# Mutating a minibinder against the SorA carrier domain

The target was the carrier domain of the highly reducing polyketide synthase SorA from Penicillium rubens.

Target sequence: DAVRVVGTAIAEMLAEMFLVPIEDVDLGQSPSQQGVDSLVAVEVRNMLFSQAGAEVSIFNIMQSPSLTQLAIDVVDRS

Starting binder: DEEILDKFVDALEIVANSDRSAEDLEEAYDDLKEFIDKVISDDSDLDEEYISFLYKVLDDIKSKIDKLKELESQ

The predicted pose of the binder on its target:
Amino acid sequence: DAVRVVGTAIAEMLAEMFLVPIEDVDLGQSPSQQGVDSLVAVEVRNMLFSQAGAEVSIFNIMQSPSLTQLAIDVVDRS
Amino acid sequence: DEEILDKFVDALEIVANSDRSAEDLEEAYDDLKEFIDKVISDDSDLDEEYISFLYKVLDDIKSKIDKLKELESQ
Repeated sequence: DAVRVVGTAIAEMLAEMFLVPIEDVDLGQSPSQQGVDSLVAVEVRNMLFSQAGAEVSIFNIMQSPSLTQLAIDVVDRS
Repeated sequence: DEEILDKFVDALEIVANSDRSAEDLEEAYDDLKEFIDKVISDDSDLDEEYISFLYKVLDDIKSKIDKLKELESQ
């Protein structure tokens, strides 16, 4: 489904940015718990806009309770 | 609130560009800090969670500045 596709894309991006295997990215944890600070969130926001057309603010990215919830928000805003 | 966020996004995009010097980033940090302090002082209705977020952004910028200064000193 769309949420799973978007969630996987976010996880792949974070894995690449942090140089870790995708298995280390937990969709059930928040972005901030996994190392997403405001500077990383800029790149996440830019990717979400360029690839999904979703306008998700840096505040919403950093305050999201989980990567799954972020994916839901992206689908809702795309 | 939207004007505040726009200024933050612009500043964050500048800081995320890794070719900036620590001196340039310090100037941006000082400008943002002054702006945040004024907004919080002038608007008592701001959500504490949002205030926390604004200061977190400043901390992230300061951390990058400190890293750049360390590298430049080597």

Every structure and binding outcome here was computed, not measured.

## Candidate 1: Y50I, F53W, D60K

In the starting binder, the first template, Tyr50 lay against target Phe59, and Phe53 against target Ile58, Phe59 and Met62. Binder Asp60 hydrogen-bonded to target Ser38, close to the like-charged Asp37. Together, these mutations impaired predicted binding. No reliable pose emerged; lost aromatic fit or hydrogen bonds may have outweighed any relief of charge repulsion.

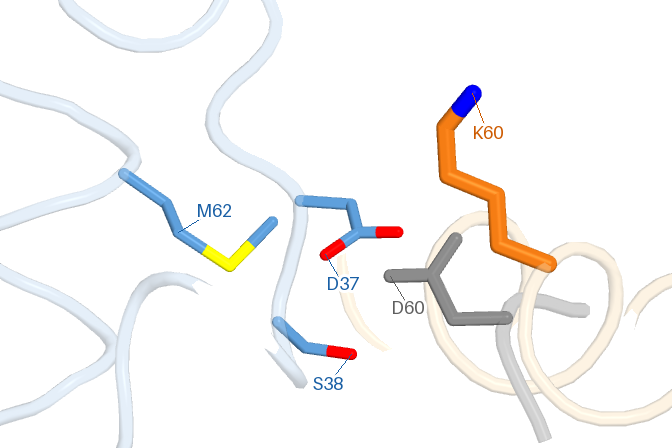
D60K overlaid on the template pose near target Asp37, Ser38 and Met62, with the old side chain gray, the new orange and target residues blue. Only one of the repeated predictions is pictured each time, with dashes for its possible hydrogen bonds; a bond that most other predictions lack is treated as absent in the text.

## Candidate 2: V9E, K56W, D60Y

Binder Val9 grazed target Arg45 and Ile58, Lys56 grazed target Asp37 and Met62, and Asp60 bonded to target Ser38. Carrying these mutations, the binder was predicted to bind less well. Its placement became uncertain, perhaps because two bulky rings crowded the Ser38 region.

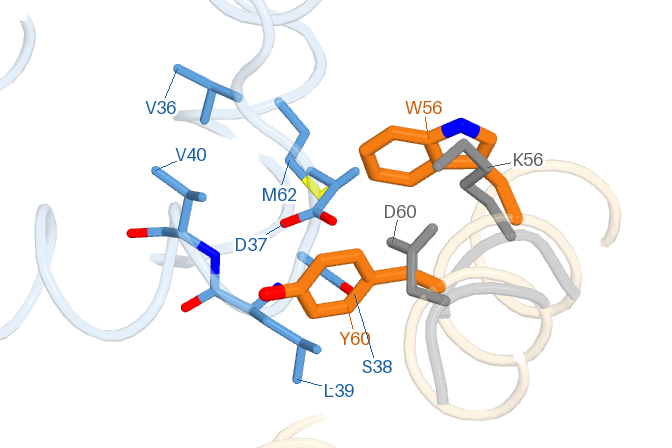
D60Y and K56W overlaid on the template pose near target Asp37, Ser38 and Met62.

## Candidate 3: E13R, V57I

Binder Glu13 formed a salt bridge with target Arg45, while Val57 rested against target Ser38. With both mutations, engagement would likely be impaired. No dependable complex was modelled, plausibly because arginine turned an attraction to Arg45 into repulsion.

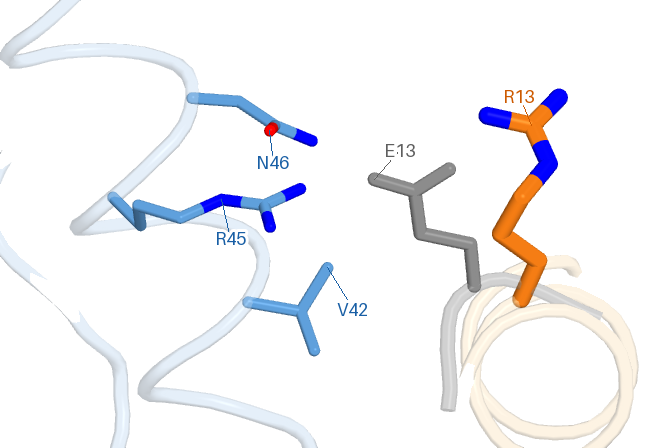
E13R overlaid on the template pose near target Val42, Arg45 and Asn46.

## Candidate 4: L12Y, D60L

Binder Leu12 sat against target Val42 and Ile58, and Asp60 bonded to target Ser38. The verdict was likely worse binding. The pose was unresolved; tyrosine may have been too large, and leucine's side chain cannot hydrogen-bond.

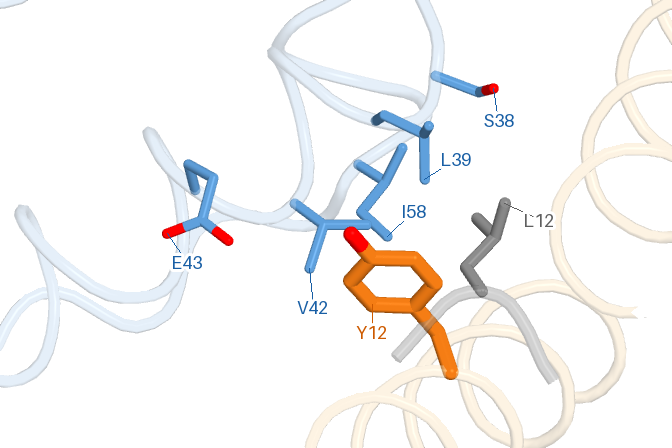
L12Y near target Leu39, Val42 and Ile58.

## Candidate 5: S21T, E27D, K56S

Binder Ser21 and Glu27 had no lasting target contact, and Lys56 only brushed target Asp37 and Met62. In silico, this looked like a wash, and the template stayed. None of the new residues held a contact, suggesting that Lys56 had contributed little.

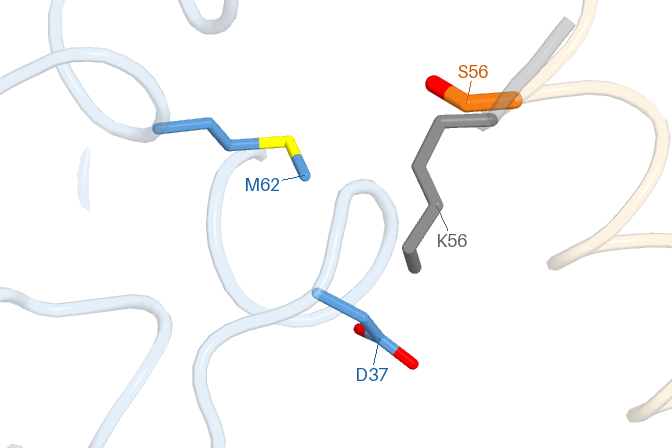
K56S near target Asp37 and Met62.

## Candidate 6: E13D, E49D, V57K

Binder Glu13 paired with target Arg45, Glu49 lay against target Phe59 and Gln63, and Val57 met target Ser38. These mutations weakened predicted binding and left no trustworthy pose. Aspartate may have been too short to reach Arg45, or lysine too long for valine's place.

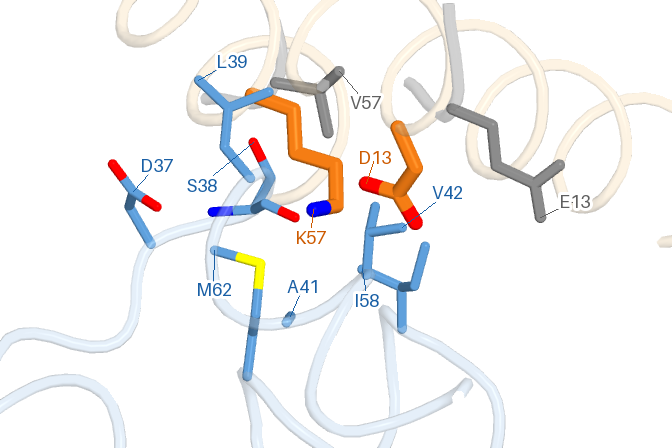
E13D and V57K overlaid on the template pose near target Ser38, Val42 and Ile58.

## Candidate 7: E49Q, Y50L, D60L

Binder Glu49 and Tyr50 both contacted target Phe59, and Asp60 bonded to target Ser38. Relative to the template, this candidate was impaired in predicted binding. It could not be placed reliably, possibly because it gave up both an aromatic contact and the Ser38 hydrogen bonds.

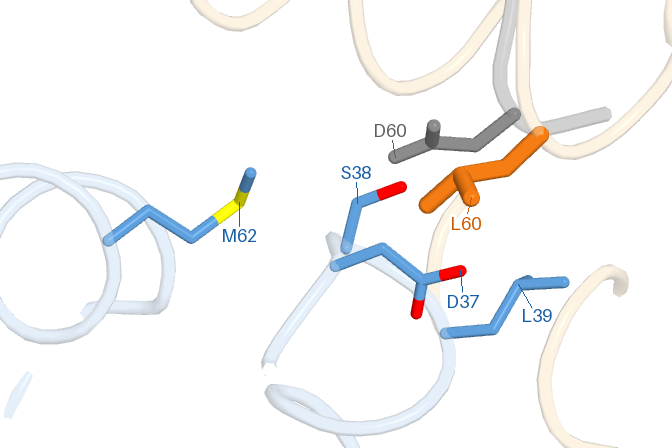
D60L overlaid on the template pose near target Asp37, Ser38 and Leu39.

## Candidate 8: V9T, E49V

Binder Val9 skimmed target Arg45 and Ile58, while Glu49 met target Phe59 and Gln63. With these mutations, engagement would likely be enhanced, and the candidate became the template. Thr9 settled against Ile58, and Val49 kept only Phe59. Removing a charge beside that hydrophobic ring may have helped, although neither mutation was tested alone.

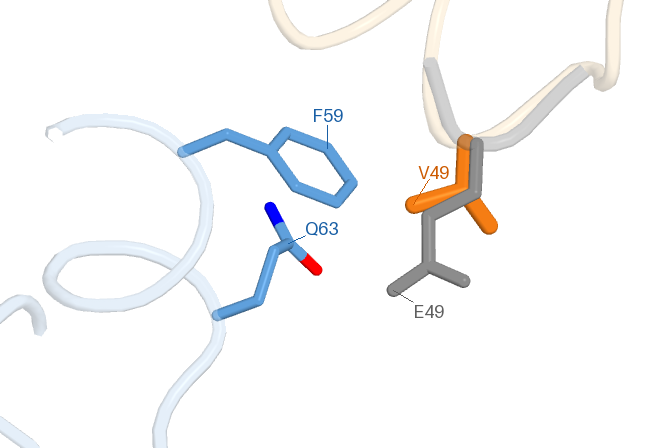
E49V near target Phe59 and Gln63.

## Candidate 9: L5D, K56Q, D60Y

Binder Leu5 lightly touched target Phe59, Lys56 brushed target Asp37, Ser38 and Met62, and Asp60 bonded to Ser38. The short version was likely much worse binding. No convincing pose remained, perhaps reflecting a new charge near Phe59 and the replacement of Asp60.

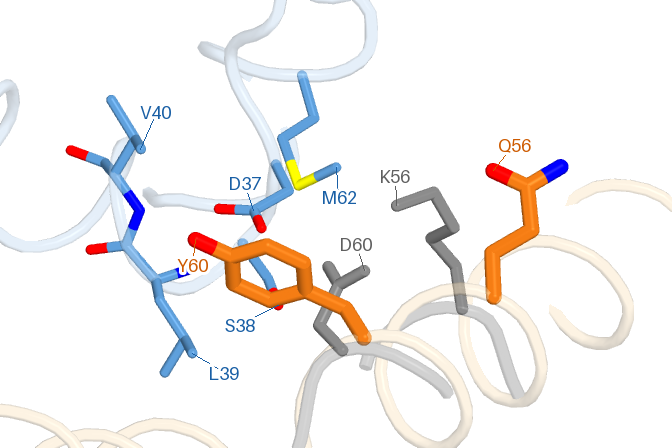
D60Y and K56Q overlaid on the template pose near target Asp37, Ser38 and Met62.

## Candidate 10: L5M, E13P, A16E

Binder Leu5 grazed target Phe59, Glu13 paired with target Arg45, and Ala16 just reached target Leu39 and Val42. Computationally, this looked like a downgrade, with no settled pose. Proline would remove the salt bridge and could distort the first helix, while glutamate would bring charge to a hydrophobic patch.

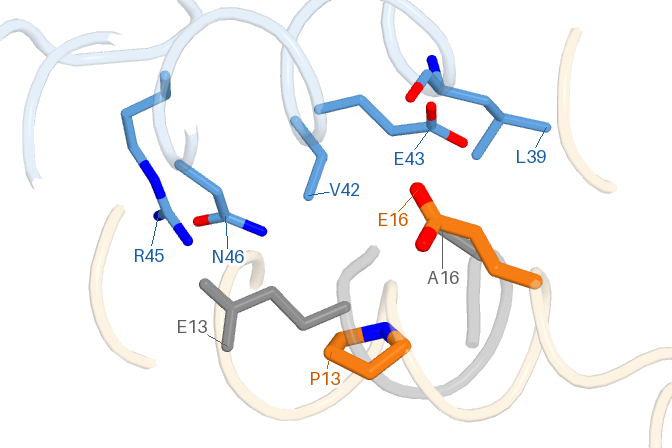
A16E and E13P near target Leu39, Val42, Glu43 and Arg45.

## Candidate 11: A16L, E27D, V49A

Binder Ala16 made marginal contact with target Leu39 and Val42, Glu27 made none, and Val49 met target Phe59. These mutations greatly improved predicted binding and were carried forward.

Leu16 reached target Leu39, Val42 and Glu43, while Ala49 lost its hold on Phe59. Elsewhere, binder Glu13 gained a hydrogen bond to target Asn46, Leu5 took over target Ile58 from Leu12, and Val57 regained target Ser38. Leucine filling space left by alanine was a plausible, though not isolated, cause.

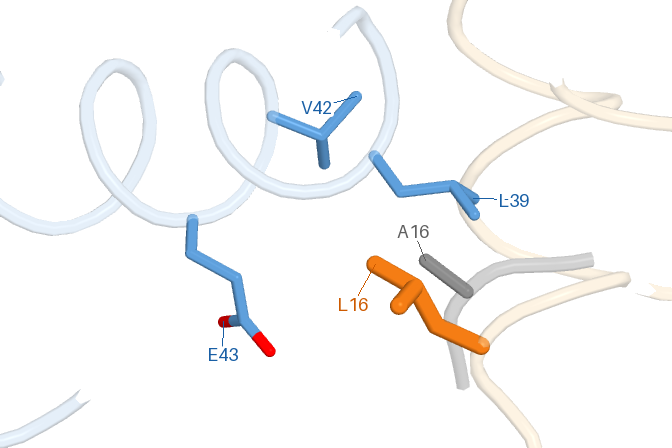
A16L near target Leu39, Val42 and Glu43.

## Candidate 12: Y29R, F35Y, K64Y

Binder Tyr29 and Phe35, in the second helix, made no steady contact, whereas Lys64 lay against target Leu39. Carrying these mutations, the binder improved in predicted binding and became the template. Only Tyr64 touched the target, again at Leu39. Its ring may have covered leucine better than lysine had, though the other mutations could have acted indirectly.

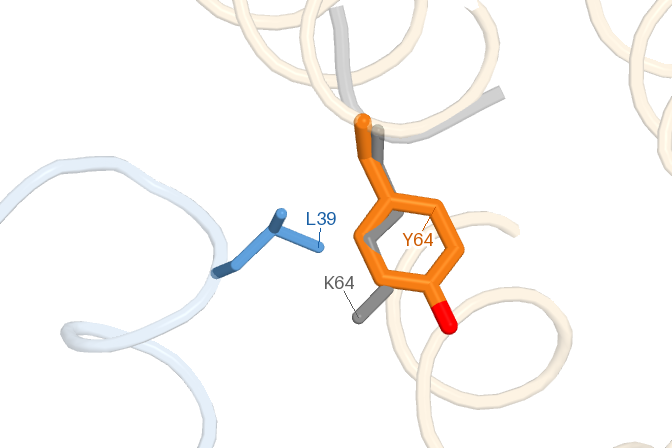
K64Y near target Leu39.

## Candidate 13: D1S, E13A

Binder Asp1 had no stable contact, while Glu13 touched target Val42, paired with Arg45 and hydrogen-bonded to Asn46. With these mutations, engagement would likely be severely impaired. Neither new residue held the target, so losing the Glu13 interactions was the probable cause.

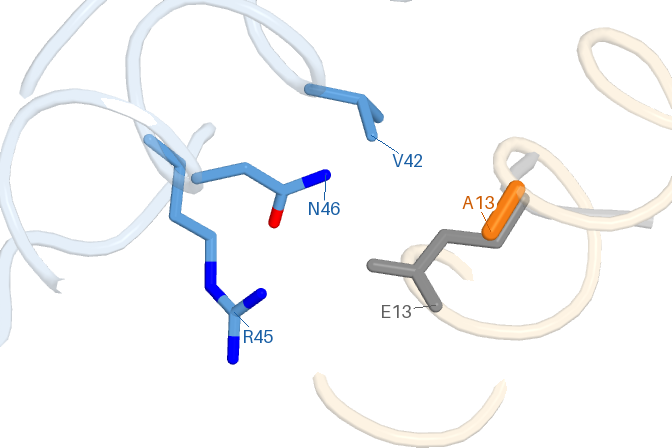
E13A near target Val42, Arg45 and Asn46.

## Candidate 14: L12Q, E13S, A49L

Binder Leu12 contacted target Ser38, Leu39 and Val42, Glu13 bonded to target Arg45 and Asn46, and Ala49 skimmed target Phe59 and Gln63. The result was likely much worse binding. Gln12 kept Val42 and hydrogen-bonded to target Glu43, and Leu49 met Phe59, but Ser13 held nothing. Binder Leu5, Thr9 and Leu16 also lost contacts. The new interactions apparently could not replace the salt bridge and hydrophobic packing.

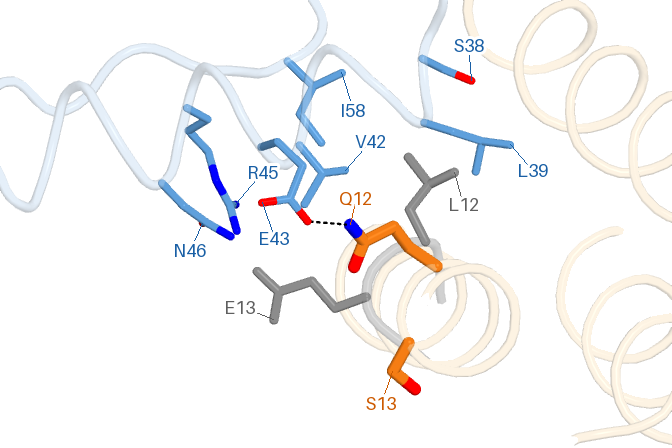
L12Q and E13S near target Leu39, Val42, Glu43 and Arg45.

## Candidate 15: Y50E, F53K, I61V

Binder Tyr50 and Phe53 covered target Phe59, with Phe53 also reaching Ile58 and Met62; binder Ile61 made no regular contact. In silico, this looked like a major downgrade. No credible pose was found, probably because charged side chains replaced rings on a hydrophobic surface.

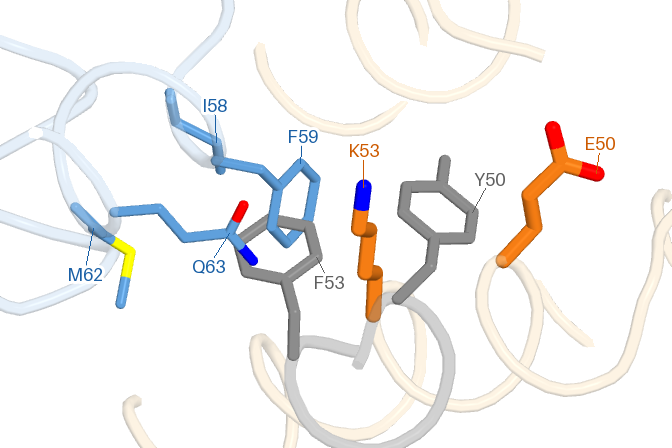
F53K and Y50E near target Ile58, Phe59 and Met62.

## Candidate 16: L5V, L71I

Binder Leu5 lay against target Ile58 and Phe59, while Leu71 had no steady contact. The pair impaired predicted binding. Val5 retained only Phe59. Binder Thr9 and Ala49 gained contacts, but Val15, Leu16 and Asp60 lost their packing against target Leu39, Glu43 and Ser38, respectively. The shorter side chain may have shifted the binder's seating.

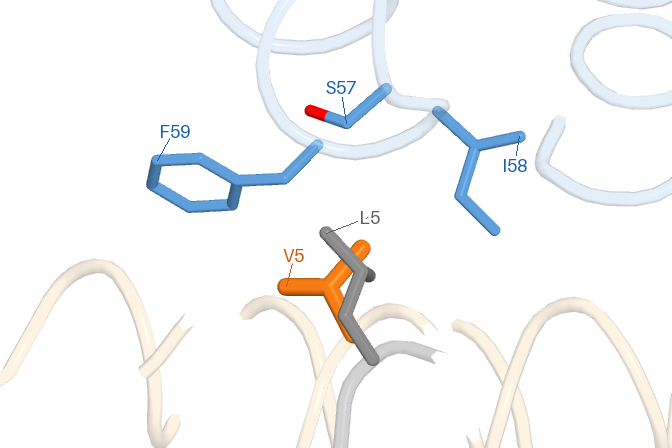
L5V near target Ser57, Ile58 and Phe59.

## Candidate 17: L5E, K56N, D60T

Binder Leu5 contacted target Ile58 and Phe59, Lys56 brushed target Asp37 and Met62, and Asp60 bonded to target Ser38. So mutated, the binder was greatly impaired in predicted binding.

Glu5 formed a salt bridge with target Arg45 and hydrogen-bonded to the Ile58 backbone, but binder Glu13 lost Val42, Arg45 and Asn46. Asn56 grazed Met62, and Thr60 touched target Asp37 and Leu39 without bonding to Ser38. The new salt bridge seemed to displace the old one.

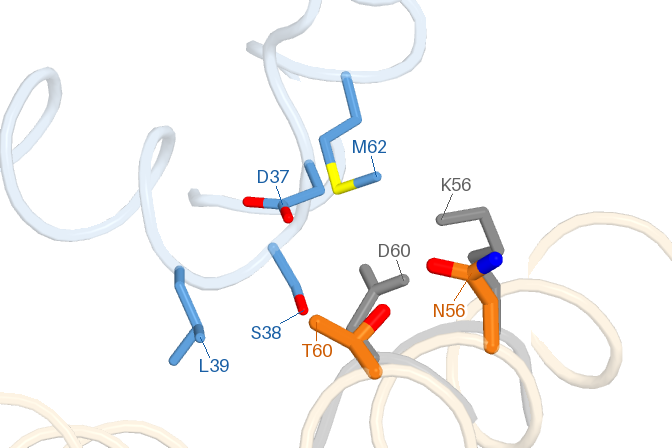
D60T and K56N near target Asp37, Ser38, Leu39 and Met62.

## Candidate 18: S41K, L68V

Neither Ser41 nor Leu68 of the binder made a lasting target contact. With these mutations, engagement would likely be impaired. The replacements made none either, though binder Val15 lost target Leu39. The contacts did not clearly explain the decline.

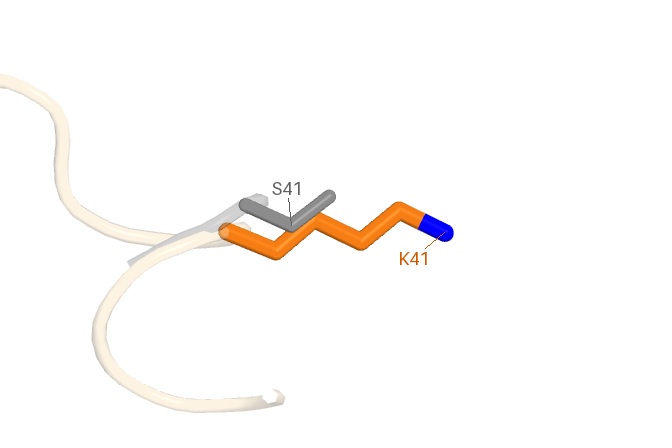
S41K, with no target residue close enough to be drawn.

## Candidate 19: F8V, D59A, K62Q

Binder Phe8, Asp59 and Lys62 had no persistent target contacts. The verdict was likely no change in binding, so the template stayed. Val8 grazed target Ile58 while binder Leu5 lost Ile58 and Phe59, suggesting that those Leu5 contacts were not always essential.

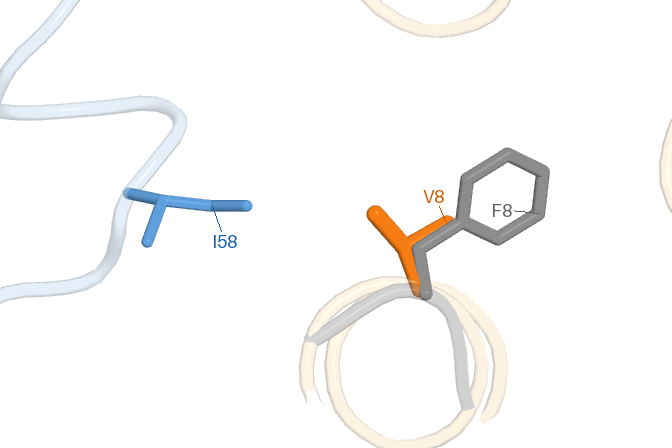
F8V near target Ile58.

## The final design

Candidate 12 was the best overall, with a confidently modelled interface and far better predicted binding than the start. It carried V9T, A16L, E27D, Y29R, F35Y, E49A and K64Y.

Final binder: DEEILDKFTDALEIVLNSDRSAEDLEDARDDLKEYIDKVISDDSDLDEAYISFLYKVLDDIKSYIDKLKELESQ

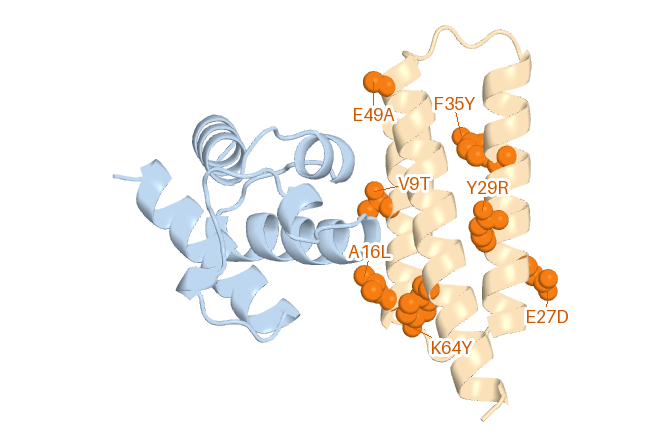
The final complex, with the target pale blue, the binder pale orange and side chains that differ from the start as orange spheres.

## What this target wants from a binder

The predictions favored hydrophobic cover for two target patches, supplied by the binder's first and third helices. Around target Leu39 and Val42, that meant binder Leu12, Val15, Leu16 and Tyr64. Around target Ile58, Phe59 and Met62, it meant aromatic Tyr50 and Phe53, supported by Leu5. Small, uncharged side chains suited binder positions 9, 49 and 57.

They also favored two polar anchors: binder Glu13, reaching target Arg45 and Asn46, and binder Asp60, hydrogen-bonded to target Ser38 despite nearby Asp37. Every candidate replacing either fared worse, although each carried other mutations too.

The computed outcomes argued against putting charges on the hydrophobic patches, replacing Leu12 with a bulky or polar residue, or adding an acid that competes with Glu13 for target Arg45.